The target is a DUF5640 domain-containing protein, or possibly one domain of it: MKQFYLLAIVATLITACDGLKAIPSEKKSYIGTWQGEYMAITITSDAKINYKYKKDTVSKTIQAPIFEFIGNDFKVSVSGLNTVFVVSKVPYFEDGVWKMVIDDQLVIRKNALYL

The starting binder is an antibody Fv: VH: QVQLVQSGAEVKKPGASVKVSCKASGYDFEYDFISWVRQAPGQGLEWMGWILPSLGNTNYAQKLQGRVTMTTDTSTSTAYMELRSLRSDDTAVYYCARGTMDMPFLLDLWGRGTLVTVSS VL: DIQMTQSPSSVSASVGDRVTITCRASQGIDNYLAWYQQKPGKAPKLLIYAASNLQSGVPSRFSGSGSGTDFTLTISSLQPEDFATYYCQQHLSTRLTFGGGTKVEIK

This is the structural model for those sequences.
């Protein structure tokens, strides 16, 4: 009988000197909380991410600073290992919402201030 | 200083066109929206449309569809509104106004307005 | 498009009076309602967004309430500088619409 395990990855900041301190102005549109079918990612103005993924029995969580932008893509370091988030479509406005395509998922930006 | 600076007053004859400019300064022009709103003398506010500079996509009020064109020049942070086939009831003050990326349809910053007079 | 019906069209009031202006949307807009103040010869100025949030620099005598379809702007104690025309505007739809305006004038 095989057991399935839920895997969770907790990332920590490795060093402040190696990561970005702020999102570059040309990447300002990336800032926000983005929700897709299998993932959610929050990208903050101080260049940090909170990423959650869940599909079937696979679960991942990454909390890490952004190390650098590589074209439209960005890289984070998690315990000395690099993870690249591929942005195949940069943020765009369609159907009354902001969208982008990241890690082959369409994500929609959550409205931040409708209270 | 965050501001929108509009071009000066215009006098036009019926059938002509007008193009009003709106120069933004003090904020990142590309990802914030520019709406155009007009006000006829003694009347209320009428939304004309908006443009998103980064993508060039627009949305126009149904009443003005086919007569209005909104454009931007991101190198100069300037938005333009062109209204064609002018009629006397197009006499109004024309405002540009900003909607931010987070609240695109809330108009938190306004230009001073541009009076366009259409008369025979 | 979402129709915005504003009432009354005008109100006569004295300094110190409590003034209430209403705005009704033709369909639910949650709390996506803004209020603007406009003085003669000037551009509109944002007062309130998301039904009840005061814009920075707006005096606390202004307040907004409501959700869904029915909204209210209240000036708790009218000041001389508050004589102006007030507009509501829904900011939910990609096609912005304004109320017809309410002129607040000296009694």

Numbering is sequential along each chain. Antibody residues carry the label VH or VL, and unlabelled residues belong to the target. All structures and binding effects here are predictions, and none has been measured.

The site includes strand residues Phe93, Trp98 and Arg109, helical residues Lys28, Ser29 and Ala112 to Tyr114, and nearby loops. Initially, VH Phe33, VH Trp50 and VH Phe105 surround Phe93, while VH Met101 lies against Ser29, Trp98 and Arg109. VH Asp102 forms a salt bridge with Arg109. Each design is built on, and compared with, the best design so far.

## Design 1

Together, VH p.Phe105Glu and VL p.Tyr32Gln are predicted to be severely damaging. The original rings, in CDR-H3 and CDR-L1, rest on Phe93 and Tyr114 respectively. The variant has no reliable placement on the target. Replacing aromatic surface with polar groups may be responsible, but the two effects cannot be separated.

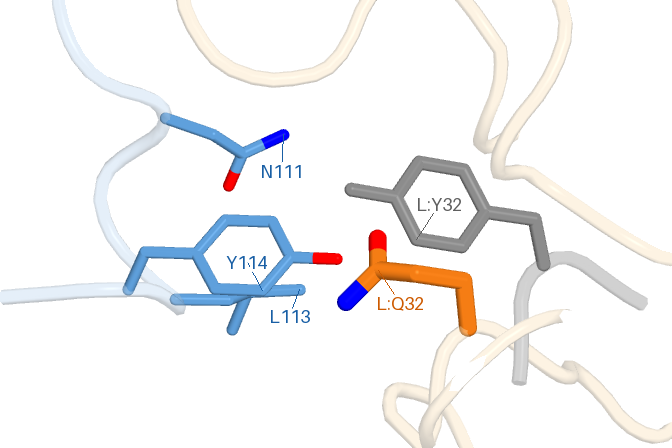
VL p.Tyr32Gln beside Asn111, Leu113 and Tyr114, with the old side chain gray, the new one orange and target residues blue. The close-ups each come from a single predicted structure, whose polar contacts are dashed; the text counts only contacts that most of the models share.

## Design 2

VH p.Pro104Ile gives a large predicted loss. This CDR-H3 proline only grazes Phe93 and Tyr114, yet without it the binding orientation becomes uncertain. Proline restricts the backbone, so it may help shape the loop.

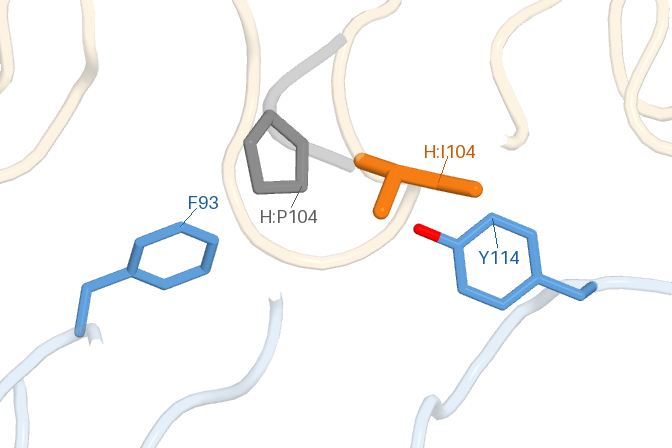
VH p.Pro104Ile, overlaid on the earlier pose, near Phe93 and Tyr114.

## Design 3

With VH p.Tyr31Arg, VH p.Leu52Phe and VL p.Tyr32Gly, the antibody ranks far worse. The original residues contact Ser29, Trp98 and Tyr114 respectively, and no dependable complex emerges after their replacement. Added charge, added bulk or the loss of two rings could each contribute.

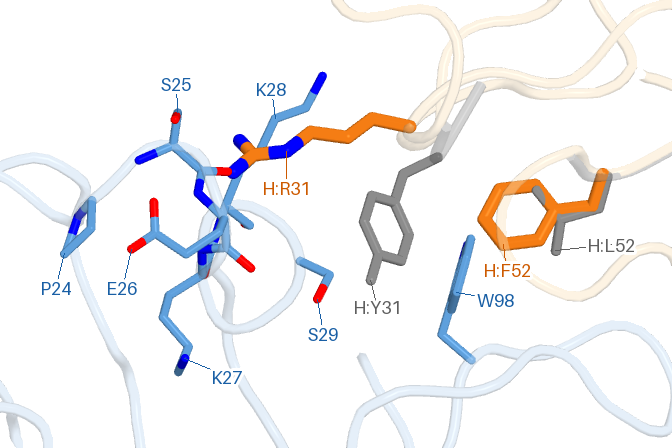
VH p.Tyr31Arg and VH p.Leu52Phe, overlaid on the earlier pose, near Pro24 to Ser29 and Trp98.

## Design 4

VH p.Phe33Leu is computed to be favorable and is carried forward. In CDR-H1, phenylalanine touches both Phe93 and Trp98, whereas leucine keeps only Phe93. Elsewhere, VH Asp28 gains a salt bridge with Lys28, VH Leu55 reaches Trp98 and VH Phe105 reaches Gly96, although VH Met101 loses a backbone hydrogen bond to Trp98. The smaller hydrophobic side chain may let the surrounding loops settle more comfortably.

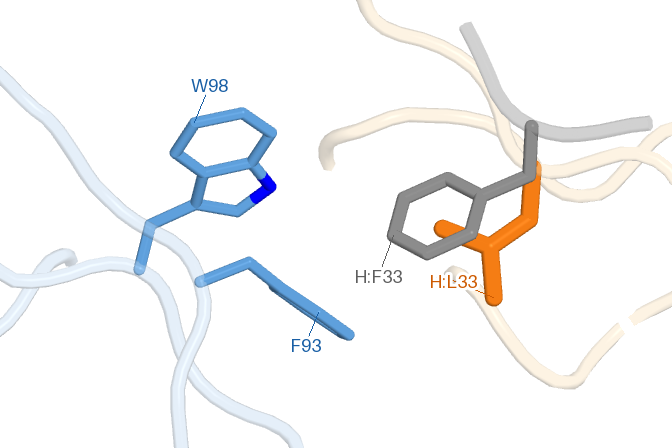
VH p.Phe33Leu beside Phe93 and Trp98.

## Design 5

Combining VH p.Asn57Gln, VH p.Met103Leu and VL p.Asn53Thr yields a better predicted binder, and all three are kept. In CDR-H2, VH Gln57 preserves a hydrogen bond to the Phe93 backbone and adds packing against that residue. VH Leu103 covers Asn111, Ala112 and Leu113, where methionine meets only Leu113. VL position 53 makes no lasting contact in either form.

VL Tyr32 also gains a hydrogen bond to Asn111, while VH Leu55 loses its packing on Tyr92 and Trp98. Branched leucine may fit the helix well, though its contribution is not isolated.

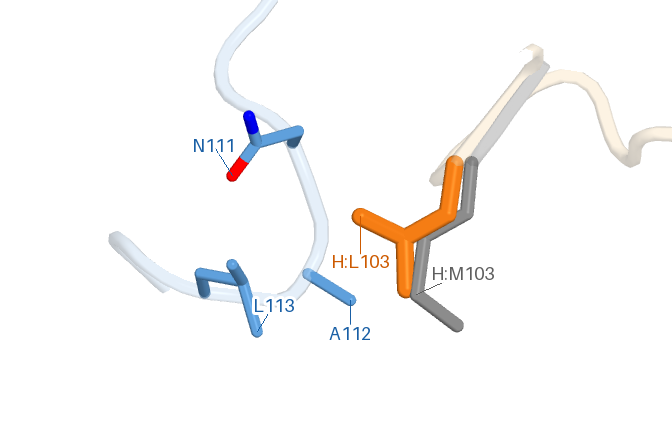
VH p.Met103Leu beside Asn111, Ala112 and Leu113.

## Design 6

VH p.Leu55Tyr, VH p.Gln57Met and VH p.Leu103Asn together rank worse. VH Tyr55 packs against Tyr92 and Trp98 and hydrogen-bonds to the Pro91 backbone, where leucine has only glancing contacts. However, VH Met57 gives up the hydrogen bond to Phe93, VH Asn103 scarcely reaches Asn111 to Leu113, and VL Tyr32 loses its bond to Asn111. These losses appear to outweigh the new contacts.

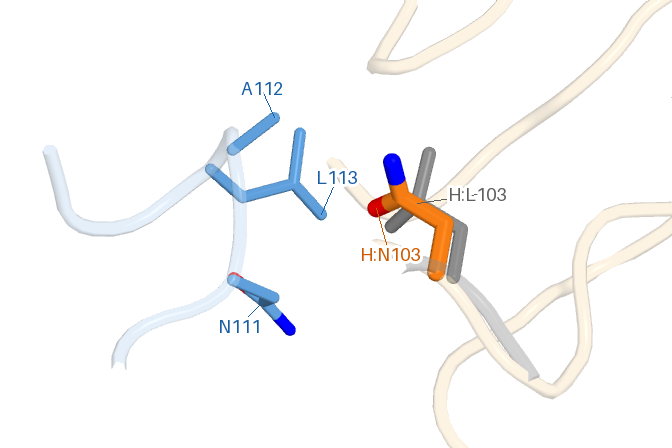
VH p.Leu103Asn beside Asn111, Ala112 and Leu113.

## Design 7

The combination of VH p.Met101Pro, VH p.Leu103Ile and VL p.Tyr32Glu is predicted to be strongly damaging. Beforehand, VH Met101 spans Ser29, Trp98 and Arg109, with a backbone hydrogen bond to the last, while VH Leu103 and VL Tyr32 both engage Asn111 and Leu113. The variant cannot be positioned with confidence. Proline might distort CDR-H3, and glutamate is a poor partner for Leu113, but the cause is unresolved.

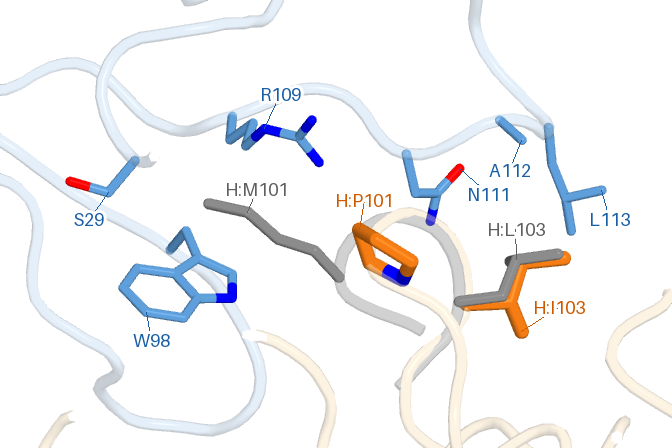
VH p.Met101Pro and VH p.Leu103Ile, overlaid on the earlier pose, near Ser29, Trp98, Arg109 and Asn111 to Leu113.

## Design 8

Pairing VH p.Leu55Asp with VL p.His91Phe is predicted to be advantageous, and both mutations are retained. In CDR-L3, histidine only brushes Leu113, whereas the more hydrophobic phenylalanine packs against it. VH position 55 goes from marginal contact with Tyr92 and Phe93 to no persistent contact. Better burial of Leu113 is a plausible explanation, although aspartate may also contribute.

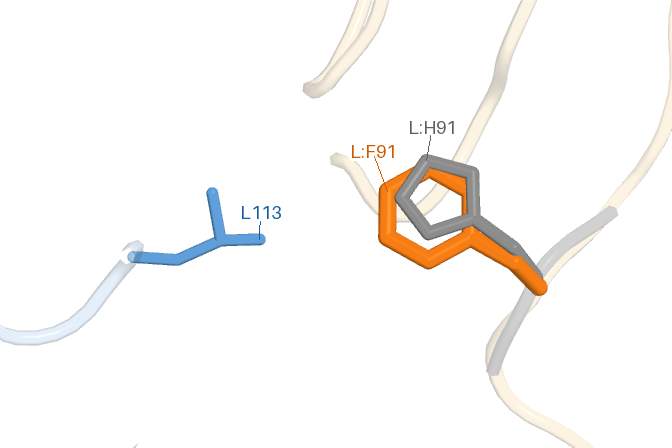
VL p.His91Phe beside Leu113.

## Design 9

VH p.Met101Gln is computed to be unfavorable. Glutamine preserves the contacts with Trp98 and Arg109 and replaces packing on Ser29 with a hydrogen bond to its backbone. Nearby, VH Leu103 loses Ala112. The new bond may not repay the cost of stripping water from an amide, which suggests that this site prefers a nonpolar side chain.

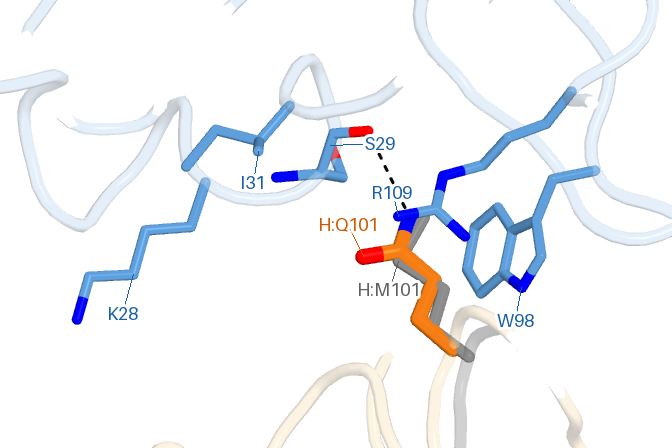
VH p.Met101Gln among Lys28, Ser29, Ile31, Trp98 and Arg109.

## Design 10

A large predicted loss follows VH p.Tyr31Ile, VH p.Leu52Phe and VL p.Thr94Asp. Beforehand, VH Tyr31 rests on Ser29 and Trp98, VH Leu52 bridges Phe93 and Trp98, and VL Thr94 skims Asp95 and Gly96. The variant's placement is unreliable. Altered packing around Trp98 or repulsion from Asp95 could be responsible.

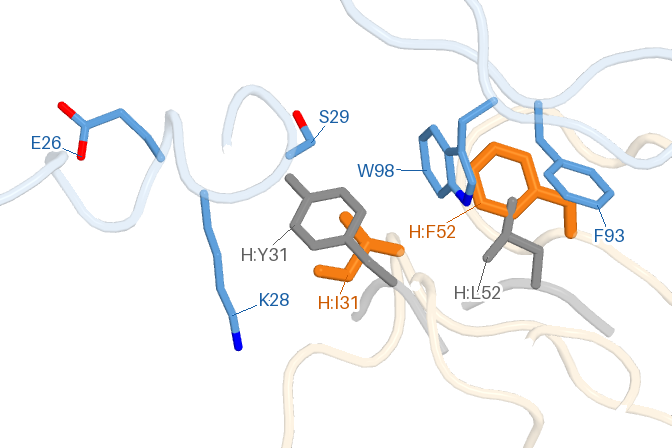
VH p.Tyr31Ile and VH p.Leu52Phe near Glu26, Lys28, Ser29, Phe93 and Trp98.

## Design 11

VH p.Leu103Phe, VH p.Pro104Ala and VL p.Tyr49Ala produce a poorer predicted binder. VH Phe103 keeps Asn111 and Leu113 but loses Ala112, and VH Ala104 still meets Phe93. Shortening the framework residue VL Tyr49 removes its contact with Leu113. Thinner coverage of the helix or a looser CDR-H3 could explain the result.

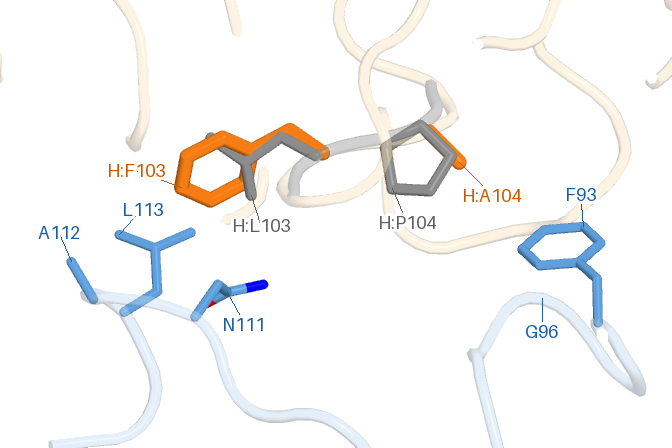
VH p.Leu103Phe and VH p.Pro104Ala near Phe93, Gly96 and Asn111 to Leu113.

## Design 12

With VL p.Thr94Tyr, the antibody ranks worse. Tyrosine packs against Gly96, which threonine hardly touches, and VL Tyr32 gains a hydrogen bond to Tyr114. These added contacts do not explain the predicted loss.

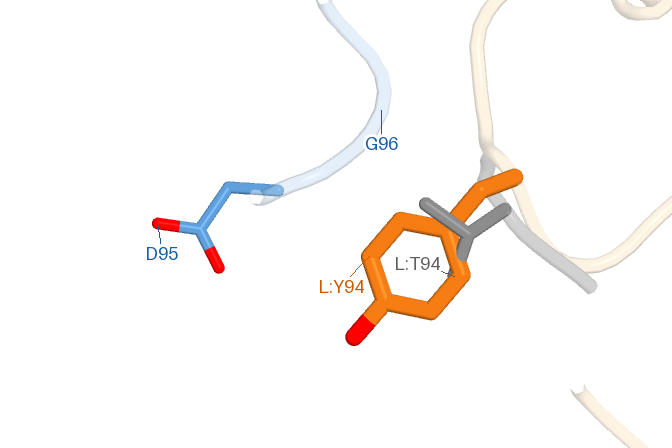
VL p.Thr94Tyr beside Asp95 and Gly96.

## Design 13

VH p.Ser54Arg is predicted to be tolerated, ranking about the same, and is not adopted. Serine just reaches Trp98, and arginine just reaches Val90. This CDR-H2 position seems peripheral enough to accommodate a long, charged side chain.

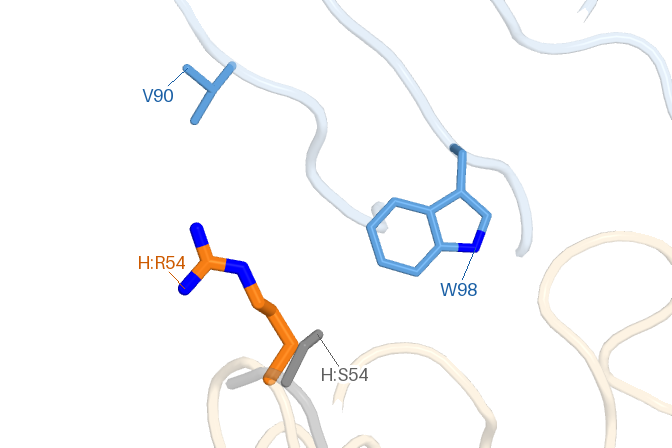
VH p.Ser54Arg near Val90 and Trp98.

## Design 14

VH p.Tyr31Lys is computed to be highly unfavorable. Lysine retains contact with Trp98 but loses Ser29, and VH Asp28 loses both its packing and its salt bridge with Lys28. The tyrosine ring may seat CDR-H1 against this helix. That inference also fits the arginine and isoleucine variants, although both carry other mutations.

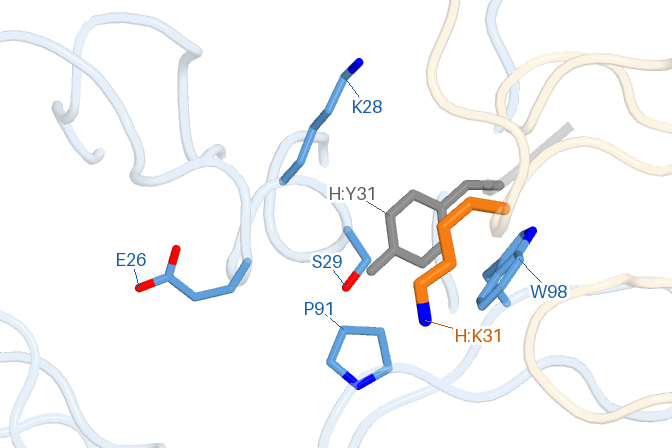
VH p.Tyr31Lys among Glu26, Lys28, Ser29, Pro91 and Trp98.

## Design 15

VH p.Leu52Gln with VH p.Ser54Pro gives a much poorer predicted binder. Leucine packs against Phe93 and Trp98, and serine lightly touches Trp98, but the variant has no trustworthy binding orientation. Glutamine may suit the aromatic patch poorly, or proline may bend CDR-H2.

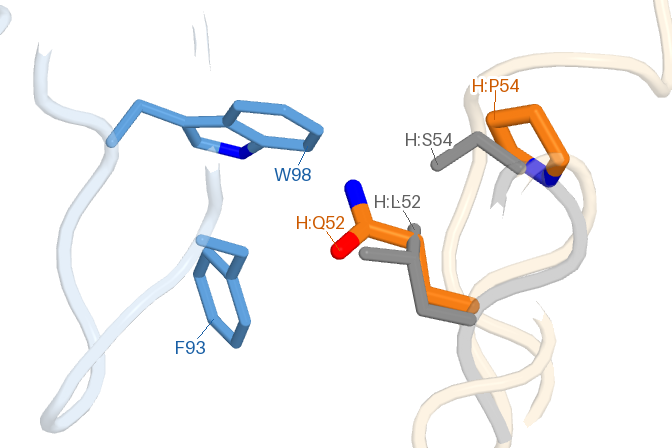
VH p.Leu52Gln and VH p.Ser54Pro, overlaid on the earlier pose, near Phe93 and Trp98.

## What the predictions favor

Design 8 is the best overall, ranking far better than the start with a confidently predicted interface. It carries p.Phe33Leu, p.Leu55Asp, p.Asn57Gln and p.Met103Leu in VH, and p.Asn53Thr and p.His91Phe in VL.

Its sequence is: VH: QVQLVQSGAEVKKPGASVKVSCKASGYDFEYDLISWVRQAPGQGLEWMGWILPSDGQTNYAQKLQGRVTMTTDTSTSTAYMELRSLRSDDTAVYYCARGTMDLPFLLDLWGRGTLVTVSS VL: DIQMTQSPSSVSASVGDRVTITCRASQGIDNYLAWYQQKPGKAPKLLIYAASTLQSGVPSRFSGSGSGTDFTLTISSLQPEDFATYYCQQFLSTRLTFGGGTKVEIK

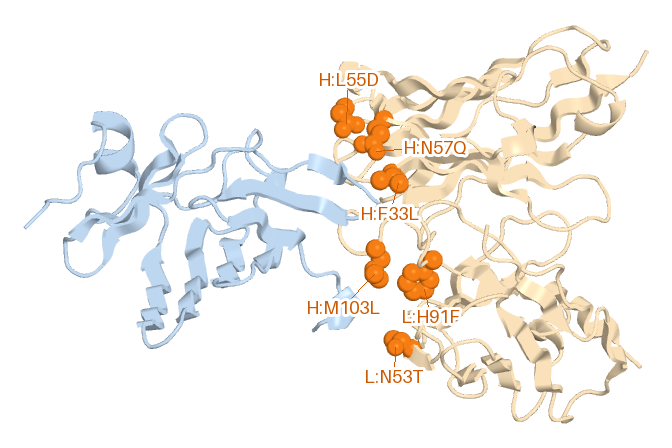
The final complex, with the target pale blue, the antibody pale orange and side chains that differ from the start as orange spheres.

The predictions favor hydrophobic coverage of two patches. Around Phe93 and Trp98, VH supplies Leu33, Trp50, Leu52, Met101, Pro104 and Phe105, with leucine preferred to phenylalanine at position 33. Around Leu113, VH Leu103 joins the rings of VL Tyr32, VL Tyr49 and VL Phe91, together with VL Ala50.

Polar groups in the favored design have specific partners: VH Asp28 with Lys28, VH Asp102 with Arg109, VH Gln57 with the Phe93 backbone, and VL Tyr32 with Asn111. VH positions 54 and 55 appear able to accept charge.

Single mutations argue for keeping tyrosine at VH 31, methionine at VH 101 and proline at VH 104, and against tyrosine at VL 94. Combined mutations suggest, less firmly, avoiding replacements for VH Leu52, VH Leu103 and VL Tyr32, and keeping polar side chains out of the two hydrophobic patches.